Interviewer: What surface of the target does this binder cover?

Designer: The target is a flavin reductase from Methylobacterium sp. BTF04. The binder, a nanobody, covers a short helix, the loop leading into it, and two neighboring strands joined by a turn. The patch mixes hydrophobic side chains with charged and polar ones. All structures and outcomes here are computed, and no experiment supports the judgments about binding.

Interviewer: The target sequence is: MVTPAELRKACAAFGTGVTVVTTREADRDYGMTVNAFLSLSLDPPLIGICIGLRARMLTRIQATGRFAVSVLSDDMADLAWHFAGRGSGATVPAFDDVAGLPIVRGAQAHFVTRLHATIPVGDHLLFVGAVETASRTADNRPLMFHNAAFGALIAPDAKEGAAPLRAVG

The starting nanobody is: QVQLVESGGGLVQAGGSLRLSCAASGFTFPILVMYWYRQAPGKEREWVAAIVVISGVTEYADSVKGRFTISRDNAKNTVYLQMNSLKPEDTAVYYCYVIALRSYWGQGTQVTVSA

Structure prediction before any mutation:
Amino acid sequence: MVTPAELRKACAAFGTGVTVVTTREADRDYGMTVNAFLSLSLDPPLIGICIGLRARMLTRIQATGRFAVSVLSDDMADLAWHFAGRGSGATVPAFDDVAGLPIVRGAQAHFVTRLHATIPVGDHLLFVGAVETASRTADNRPLMFHNAAFGALIAPDAKEGAAPLRAVG
Amino acid sequence: QVQLVESGGGLVQAGGSLRLSCAASGFTFPILVMYWYRQAPGKEREWVAAIVVISGVTEYADSVKGRFTISRDNAKNTVYLQMNSLKPEDTAVYYCYVIALRSYWGQGTQVTVSA
């Protein structure tokens, strides 16, 4: 039987991007840092986020029936710590309003969704969002998460990586 | 007509025990998760415990681990909170919260723990 510690150690090797999940209830904005993000379907357009059973964001999303996802840039580690509940207290988040939901200003990309399904998966819920609006901001580098630490993506040398076709199979 | 009815609250001395119940009725879709939340005077509502219906997985707030037990009657849509070793800081209105197709809050039951 795999232990929680063994599973966490193995999962930590898998590098991910970092998002802030948001919703708006009665003029108040709520946010939570999430790296458990999935693109699920193109048609219909679906994304997923996994949120632990004890997270405050869980009841907010259920109440509003909507959530947004902001993909963070590599200069946003302090913001990521803030919405993970481990910030210094000095961070003042800035949001833009997109389709009625808060989006992190300067985020690389965002998705605005309507809650499509809620699926229990062990000690988490998978929220499936039907995407109503999505957009990509050019030229930002992603905030990365690996081995329980935030980092940055290092660009490959342009001359060596210019033609990256790979065999399928 | 979805209904959540909490019961079992009351006044108890510190160190004592209470058992809360939340009976869920009128659901036409499967209940997925059942929760207990609480709200002390002047504070925000806070999560206490959760149980995932299908798997039986439970989670607890750190402040109640080892003292409170969430459980479910297999034959009923009823969730329980067994509260042992009660402390004055456990004084609050306790709410049932249920996720199915939609989510629902109960009306709450008062728990008062005297010093």

How do they meet?

Designer: I number each chain sequentially, without an antibody scheme. The binder's CDR1 and CDR2 lie against target Leu53, Leu58, Pro120, Gly122 and Asp123. CDR3 reaches Thr59 and Gln62 on the helix, and framework acids pair with target Arg54 and Arg56. Each mutant is built on the best design so far, the reference, and compared with it. Mutations are always in the binder.

Interviewer: Take Ile99→Phe. This CDR3 isoleucine rests against target Gln62.

Designer: The mutant is a far poorer predicted binder, with no reliable docking arrangement. A rigid ring may be too bulky beside the helix, though without a pose that is a guess.

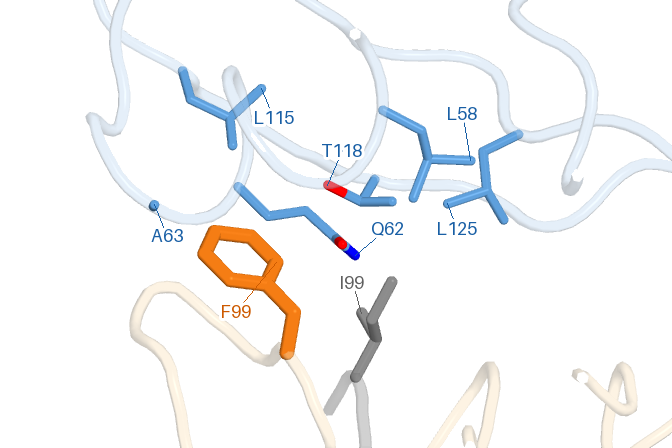
Ile99→Phe near target Leu58, Gln62, Thr118 and Leu125, with the old side chain gray, the new one orange and target residues blue. Dashes in these pictures mark polar contacts in a single prediction; the text counts only contacts that most of the models share.

Interviewer: What about Phe29→Asp, in CDR1, where the phenylalanine has no lasting contact with the target?

Designer: It comes out ahead in the prediction and becomes the reference. The aspartate makes no steady contact either, but binder Leu32 now also reaches target Thr118. The effect is probably indirect, perhaps a change in how CDR1 sits.

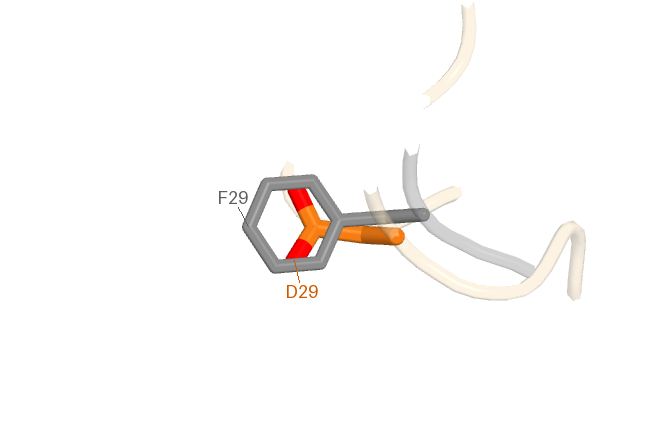
Phe29→Asp, with no target residue close enough to draw.

Interviewer: In CDR2, Val52 lies against target Leu53 and Pro120. How does Val52→Tyr fare?

Designer: It falls far behind in the prediction, and the complex has no dependable pose. I suspect the space between those hydrophobic residues cannot take a broad, stiff ring with a hydroxyl.

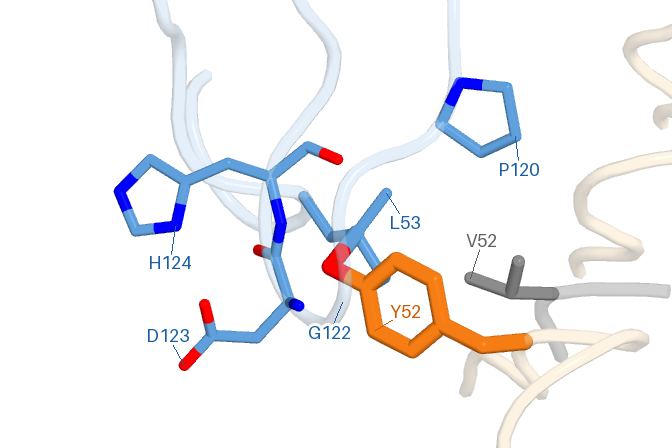
Val52→Tyr beside target Leu53, Pro120, Gly122, Asp123 and His124.

Interviewer: And Tyr97→Gln? That CDR3 tyrosine leans on target Thr59.

Designer: It is computed to be strongly unfavorable, again without a trustworthy pose. Glutamine can hydrogen-bond, but it lacks the flat aromatic face that likely supports this part of the helix.

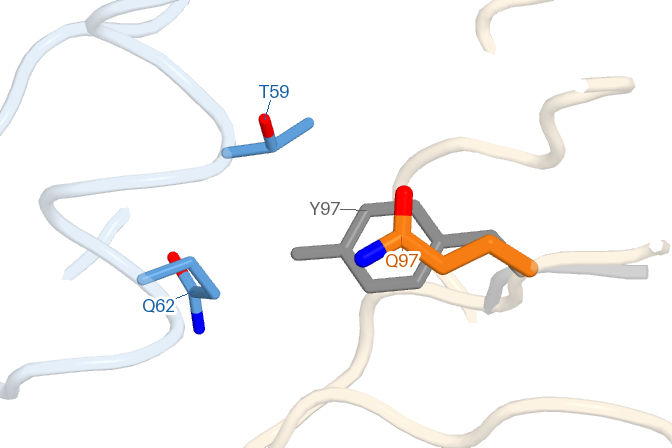
Tyr97→Gln with target Thr59 and Gln62.

Interviewer: Leu32, in CDR1, touches target Thr118 and Pro120. What happens with Leu32→Arg?

Designer: The result is a much poorer predicted binder whose placement is uncertain. Proline offers a nonpolar ring to pack against, and a large charged group is probably a poor substitute for leucine there.

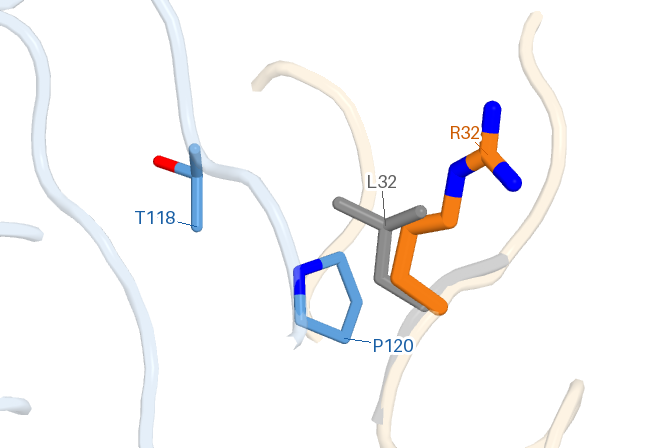
Leu32→Arg overlaid on the reference pose, near target Thr118 and Pro120.

Interviewer: Consider Leu32→Lys + Ser55→Thr. The leucine has those same partners, and the CDR2 serine has no steady one.

Designer: This mutant comes out behind in the prediction. Lys32 keeps the contact with target Pro120 and hydrogen-bonds to the backbone of Thr118, while binder Ala50 picks up target Leu53. Thr55 stays uninvolved. The new bond may not repay the cost of bringing a charge into the interface, although the two mutations cannot be separated.

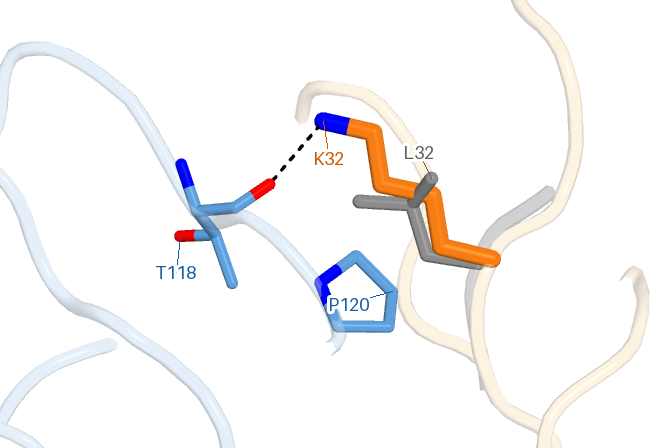
Leu32→Lys with target Thr118 and Pro120.

Interviewer: Val57, in CDR2, sits on the target's turn at Gly122 and Asp123. What does Val57→Phe do?

Designer: It gives a better predicted binder, which becomes the reference. The ring keeps both contacts and extends to target Leu53, plausibly covering more hydrophobic surface. Binder Glu59 also no longer sits close to the like charge of target Asp123. The gain comes despite losing the contact of binder Tyr35 with target Leu58 and the salt bridge from binder Asp62 to target Arg54.

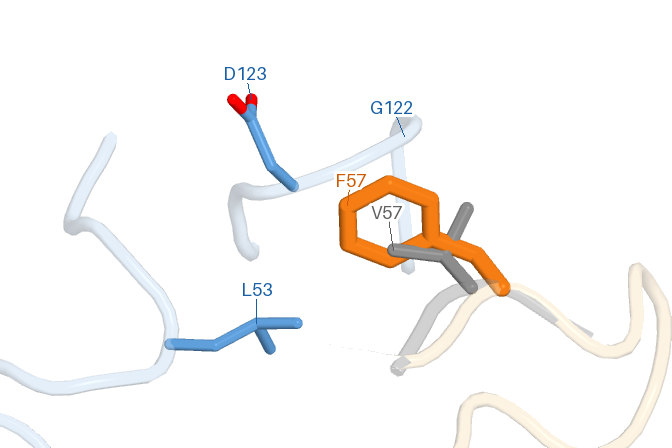
Val57→Phe with target Leu53, Gly122 and Asp123.

Interviewer: How about Tyr97→Val + Ile99→Thr, at the residues facing target Thr59 and Gln62?

Designer: The prediction puts it far behind and finds no convincing pose. Both side chains shrink, so CDR3 may offer the helix too little surface. The glutamine mutant suggests that losing the tyrosine could be enough by itself.

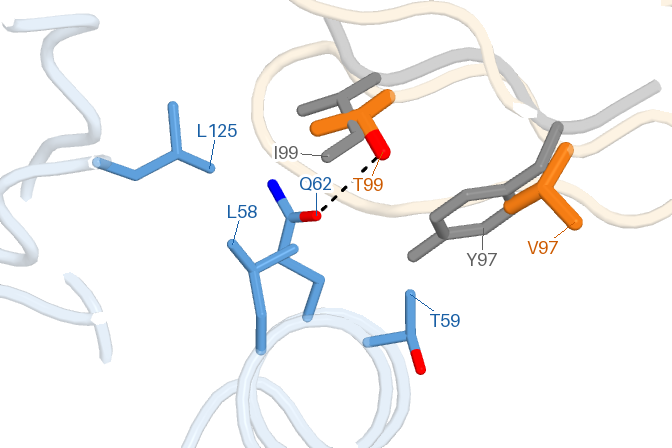
Tyr97→Val + Ile99→Thr near target Leu58, Thr59, Gln62 and Leu125.

Interviewer: Then Glu59→Asp + Ser103→Thr. In the reference, binder Glu59 forms a salt bridge with target Arg54, and Ser103 touches target Gln62.

Designer: The pair is computed to be very unfavorable. Yet both contacts survive, and binder Asp62 regains its bridge to target Arg54. The one loss is between binder Leu32 and target Thr118, so the contacts do not explain a drop this large.

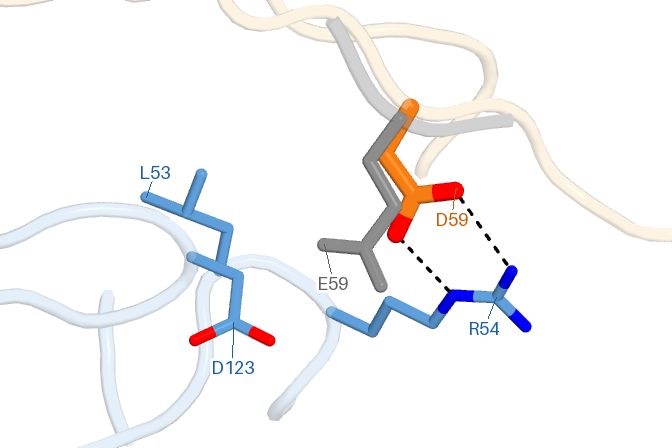
Glu59→Asp with target Leu53, Arg54 and Asp123.

Interviewer: Arg102, in CDR3, only grazes target Gln62. What of Arg102→Lys?

Designer: It comes out about level in the prediction, so the reference stays. Lysine brushes Gln62 just as lightly and keeps the charge, which fits a position at the edge of the interface.

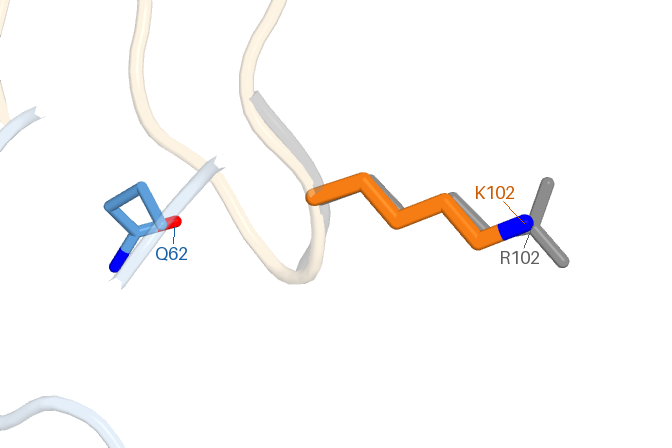
Arg102→Lys near target Gln62.

Interviewer: Take Phe57→Ile + Leu101→Lys. The ring covers target Leu53, Gly122 and Asp123, while the CDR3 leucine has no regular partner.

Designer: Predicted binding is essentially unchanged, and neither mutation is kept. Ile57 touches only Gly122, and Lys101 holds no contact. Binder Val52 loses target Pro120 and Glu59 again nears target Asp123, but binder Tyr35 recovers target Leu58. These shifts may cancel, or the lysine may offset a cost of the isoleucine.

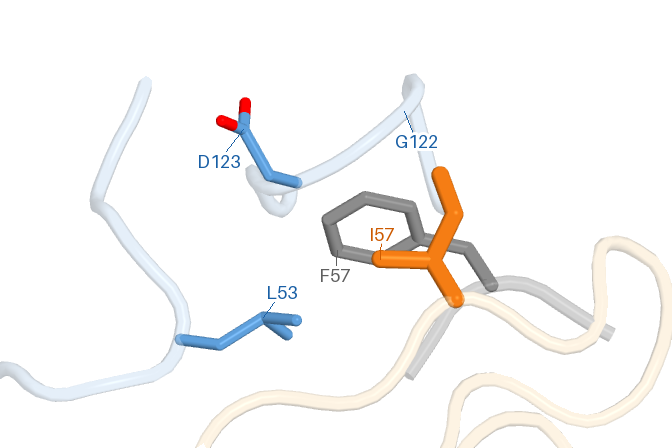
Phe57→Ile with target Leu53, Gly122 and Asp123.

Interviewer: And Ile54→Ser + Leu101→Lys? Neither binder residue, in CDR2 and CDR3, touches the target consistently.

Designer: This one comes out ahead in the prediction, and both mutations enter the reference. Neither new residue gains a steady contact, so the contacts offer no explanation. Polar side chains may suit these loop positions better than unused hydrophobic ones, but I cannot credit either alone.

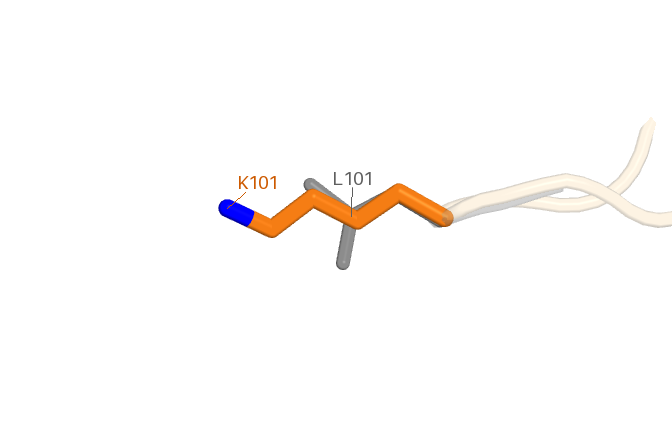
Leu101→Lys, with no target residue within drawing range.

Interviewer: In this reference, Phe57 lies against target Leu53 and Asp123. How does Phe57→Asn compare?

Designer: It is a poorer predicted binder. Asparagine merely skims Gly122 and Asp123 and misses Leu53. Binder Tyr35 now packs against that leucine, but Glu59 is back near target Asp123. A small polar side chain probably covers too little of the patch.

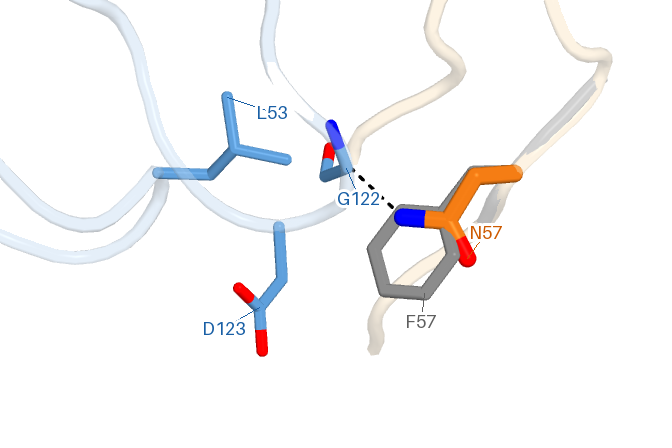
Phe57→Asn with target Leu53, Gly122 and Asp123.

Interviewer: And Phe57→Trp, starting from the same contacts?

Designer: That is computed to be unfavorable too. Tryptophan keeps Leu53 and Asp123, and binder Val33 gains a contact with target Leu53, so lost contacts are not the explanation. The larger ring may simply fit less comfortably.

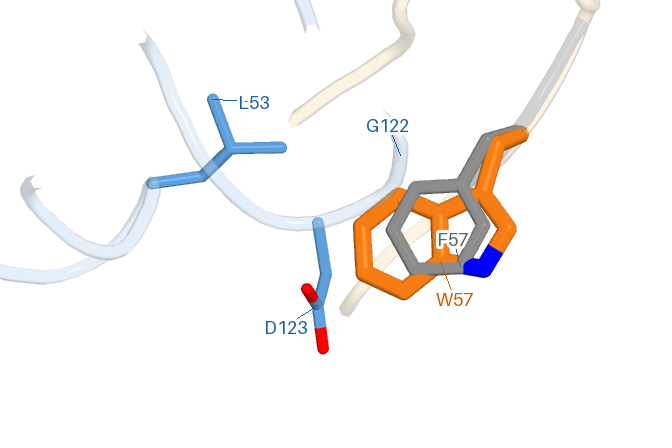
Phe57→Trp with target Leu53, Gly122 and Asp123.

Interviewer: What about Tyr35→Met + Val52→Met? The CDR1 tyrosine hydrogen-bonds to the backbone of target Leu53, and the valine contacts Leu53 and Pro120.

Designer: The mutant is a better predicted binder and takes over as the reference. Met35 gives up the hydrogen bond and packs against target Leu53 and Leu58. Met52 keeps the valine's partners and adds Leu125. Binder Val33 now meets target Leu53 and Leu125, and Ala50 meets Leu53. Flexible nonpolar chains probably mold around these leucines in a way that tyrosine at 52 cannot, though the credit belongs to the pair.

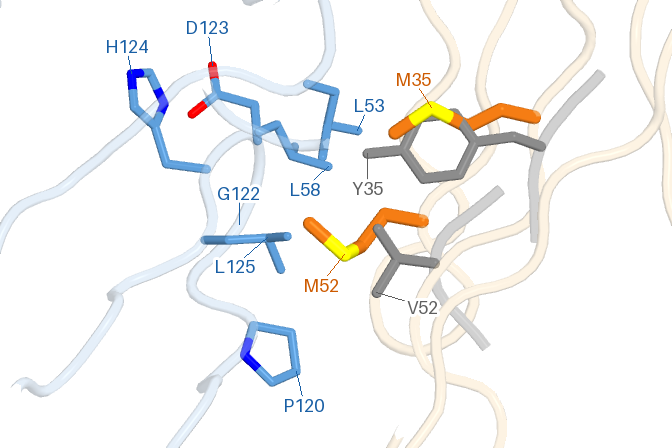
Tyr35→Met + Val52→Met among target Leu53, Leu58, Pro120 and Leu125.

Interviewer: Consider Tyr97→Ala + Ile99→Phe, where the original residues still contact target Thr59 and Gln62.

Designer: It comes out far behind in the prediction. Phe99 spreads across target Leu58, Thr59 and Gln62, but Ala97 has no stable contact. Binder Glu59 and Asp62 gain polar links to target Arg54. Meanwhile binder Trp105 loses target Thr59, Met35 loses Leu53, and Glu44 loses its bridge to Arg56. The binder seems to shift, and the new ring apparently cannot stand in for the tyrosine.

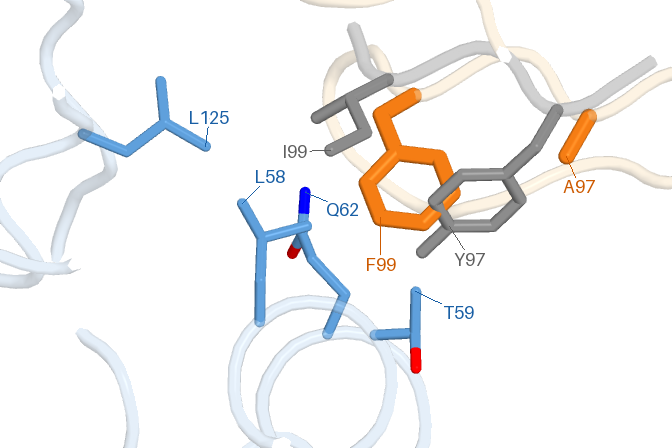
Tyr97→Ala + Ile99→Phe near target Leu58, Thr59, Gln62 and Leu125.

Interviewer: In CDR1, Leu32 covers target Thr118 and Pro120, and Val33 touches Leu53 and Leu125. What does Leu32→Asn + Val33→Asp give?

Designer: A far poorer predicted binder, with no settled pose. An amide and an acid would face largely nonpolar surface, where shedding their water is likely costly. Either or both could be responsible.

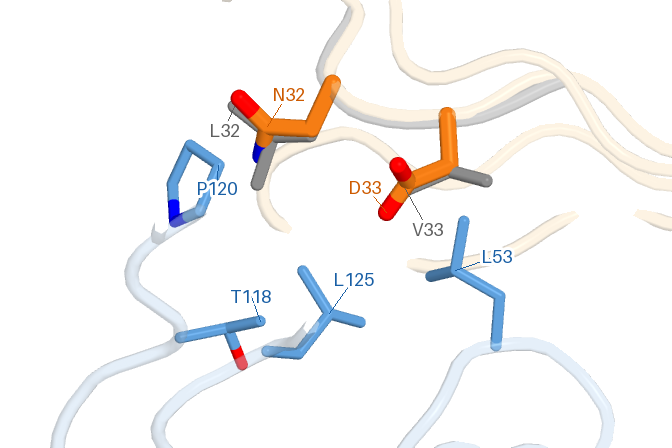
Leu32→Asn + Val33→Asp overlaid on the reference pose, near target Leu53, Thr118, Pro120 and Leu125.

Interviewer: Met35 packs against target Leu53 and Leu58. How does Met35→Ile do?

Designer: It roughly ties in the prediction, and methionine stays. Isoleucine hardly reaches Leu53, but binder Trp47 now packs against that residue and hydrogen-bonds to its backbone, which may compensate.

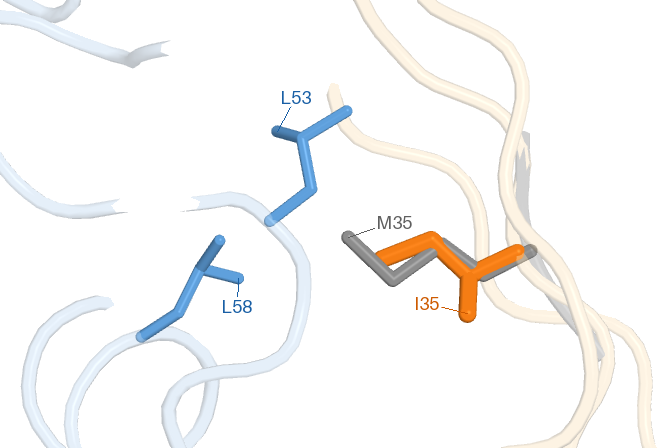
Met35→Ile with target Leu53 and Leu58.

Interviewer: Which design is best overall?

Designer: The one carrying Phe29→Asp + Tyr35→Met + Val52→Met + Ile54→Ser + Val57→Phe + Leu101→Lys. It is a far better predicted binder than the start, and its interface is modelled with confidence.

Its sequence is: QVQLVESGGGLVQAGGSLRLSCAASGFTDPILVMMWYRQAPGKEREWVAAIMVSSGFTEYADSVKGRFTISRDNAKNTVYLQMNSLKPEDTAVYYCYVIAKRSYWGQGTQVTVSA

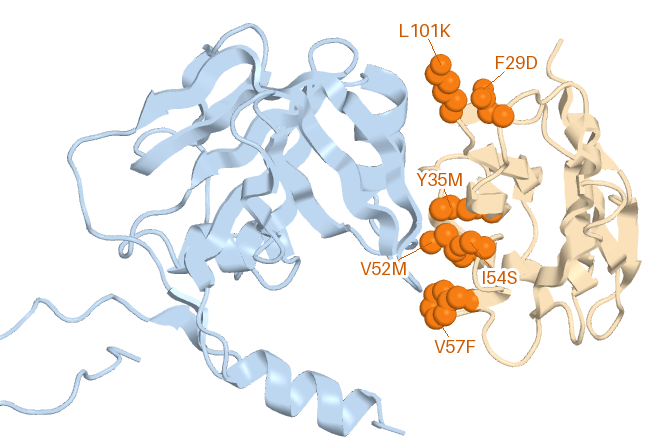
The final complex, with the target pale blue, the binder pale orange and side chains that differ from the start as orange spheres.

Interviewer: What does this target want from a binder?

Designer: The predictions favor nonpolar cover over target Leu53, Leu58, Pro120 and Leu125. Binder Leu32 and Val33 supply it, along with methionines at 35 and 52, and isoleucine also serves at 35. At binder 57, phenylalanine spans target Leu53 and the turn, and is preferred to valine, asparagine or tryptophan.

Against the helix, they favor keeping binder Tyr97 on target Thr59 and Ile99 on Gln62, since every mutant altering either falls far behind. Binder Glu44 and Glu59 provide salt bridges to target Arg56 and Arg54, though neither is varied alone. Polar residues at binder 29, 54 and 101, which hold no steady contact, accompany predicted gains.

The predictions argue against charged or polar side chains at binder 32 and 33, tyrosine at 52 and phenylalanine at 99. They also disfavor Glu59→Asp + Ser103→Thr, conservative as that pair looks.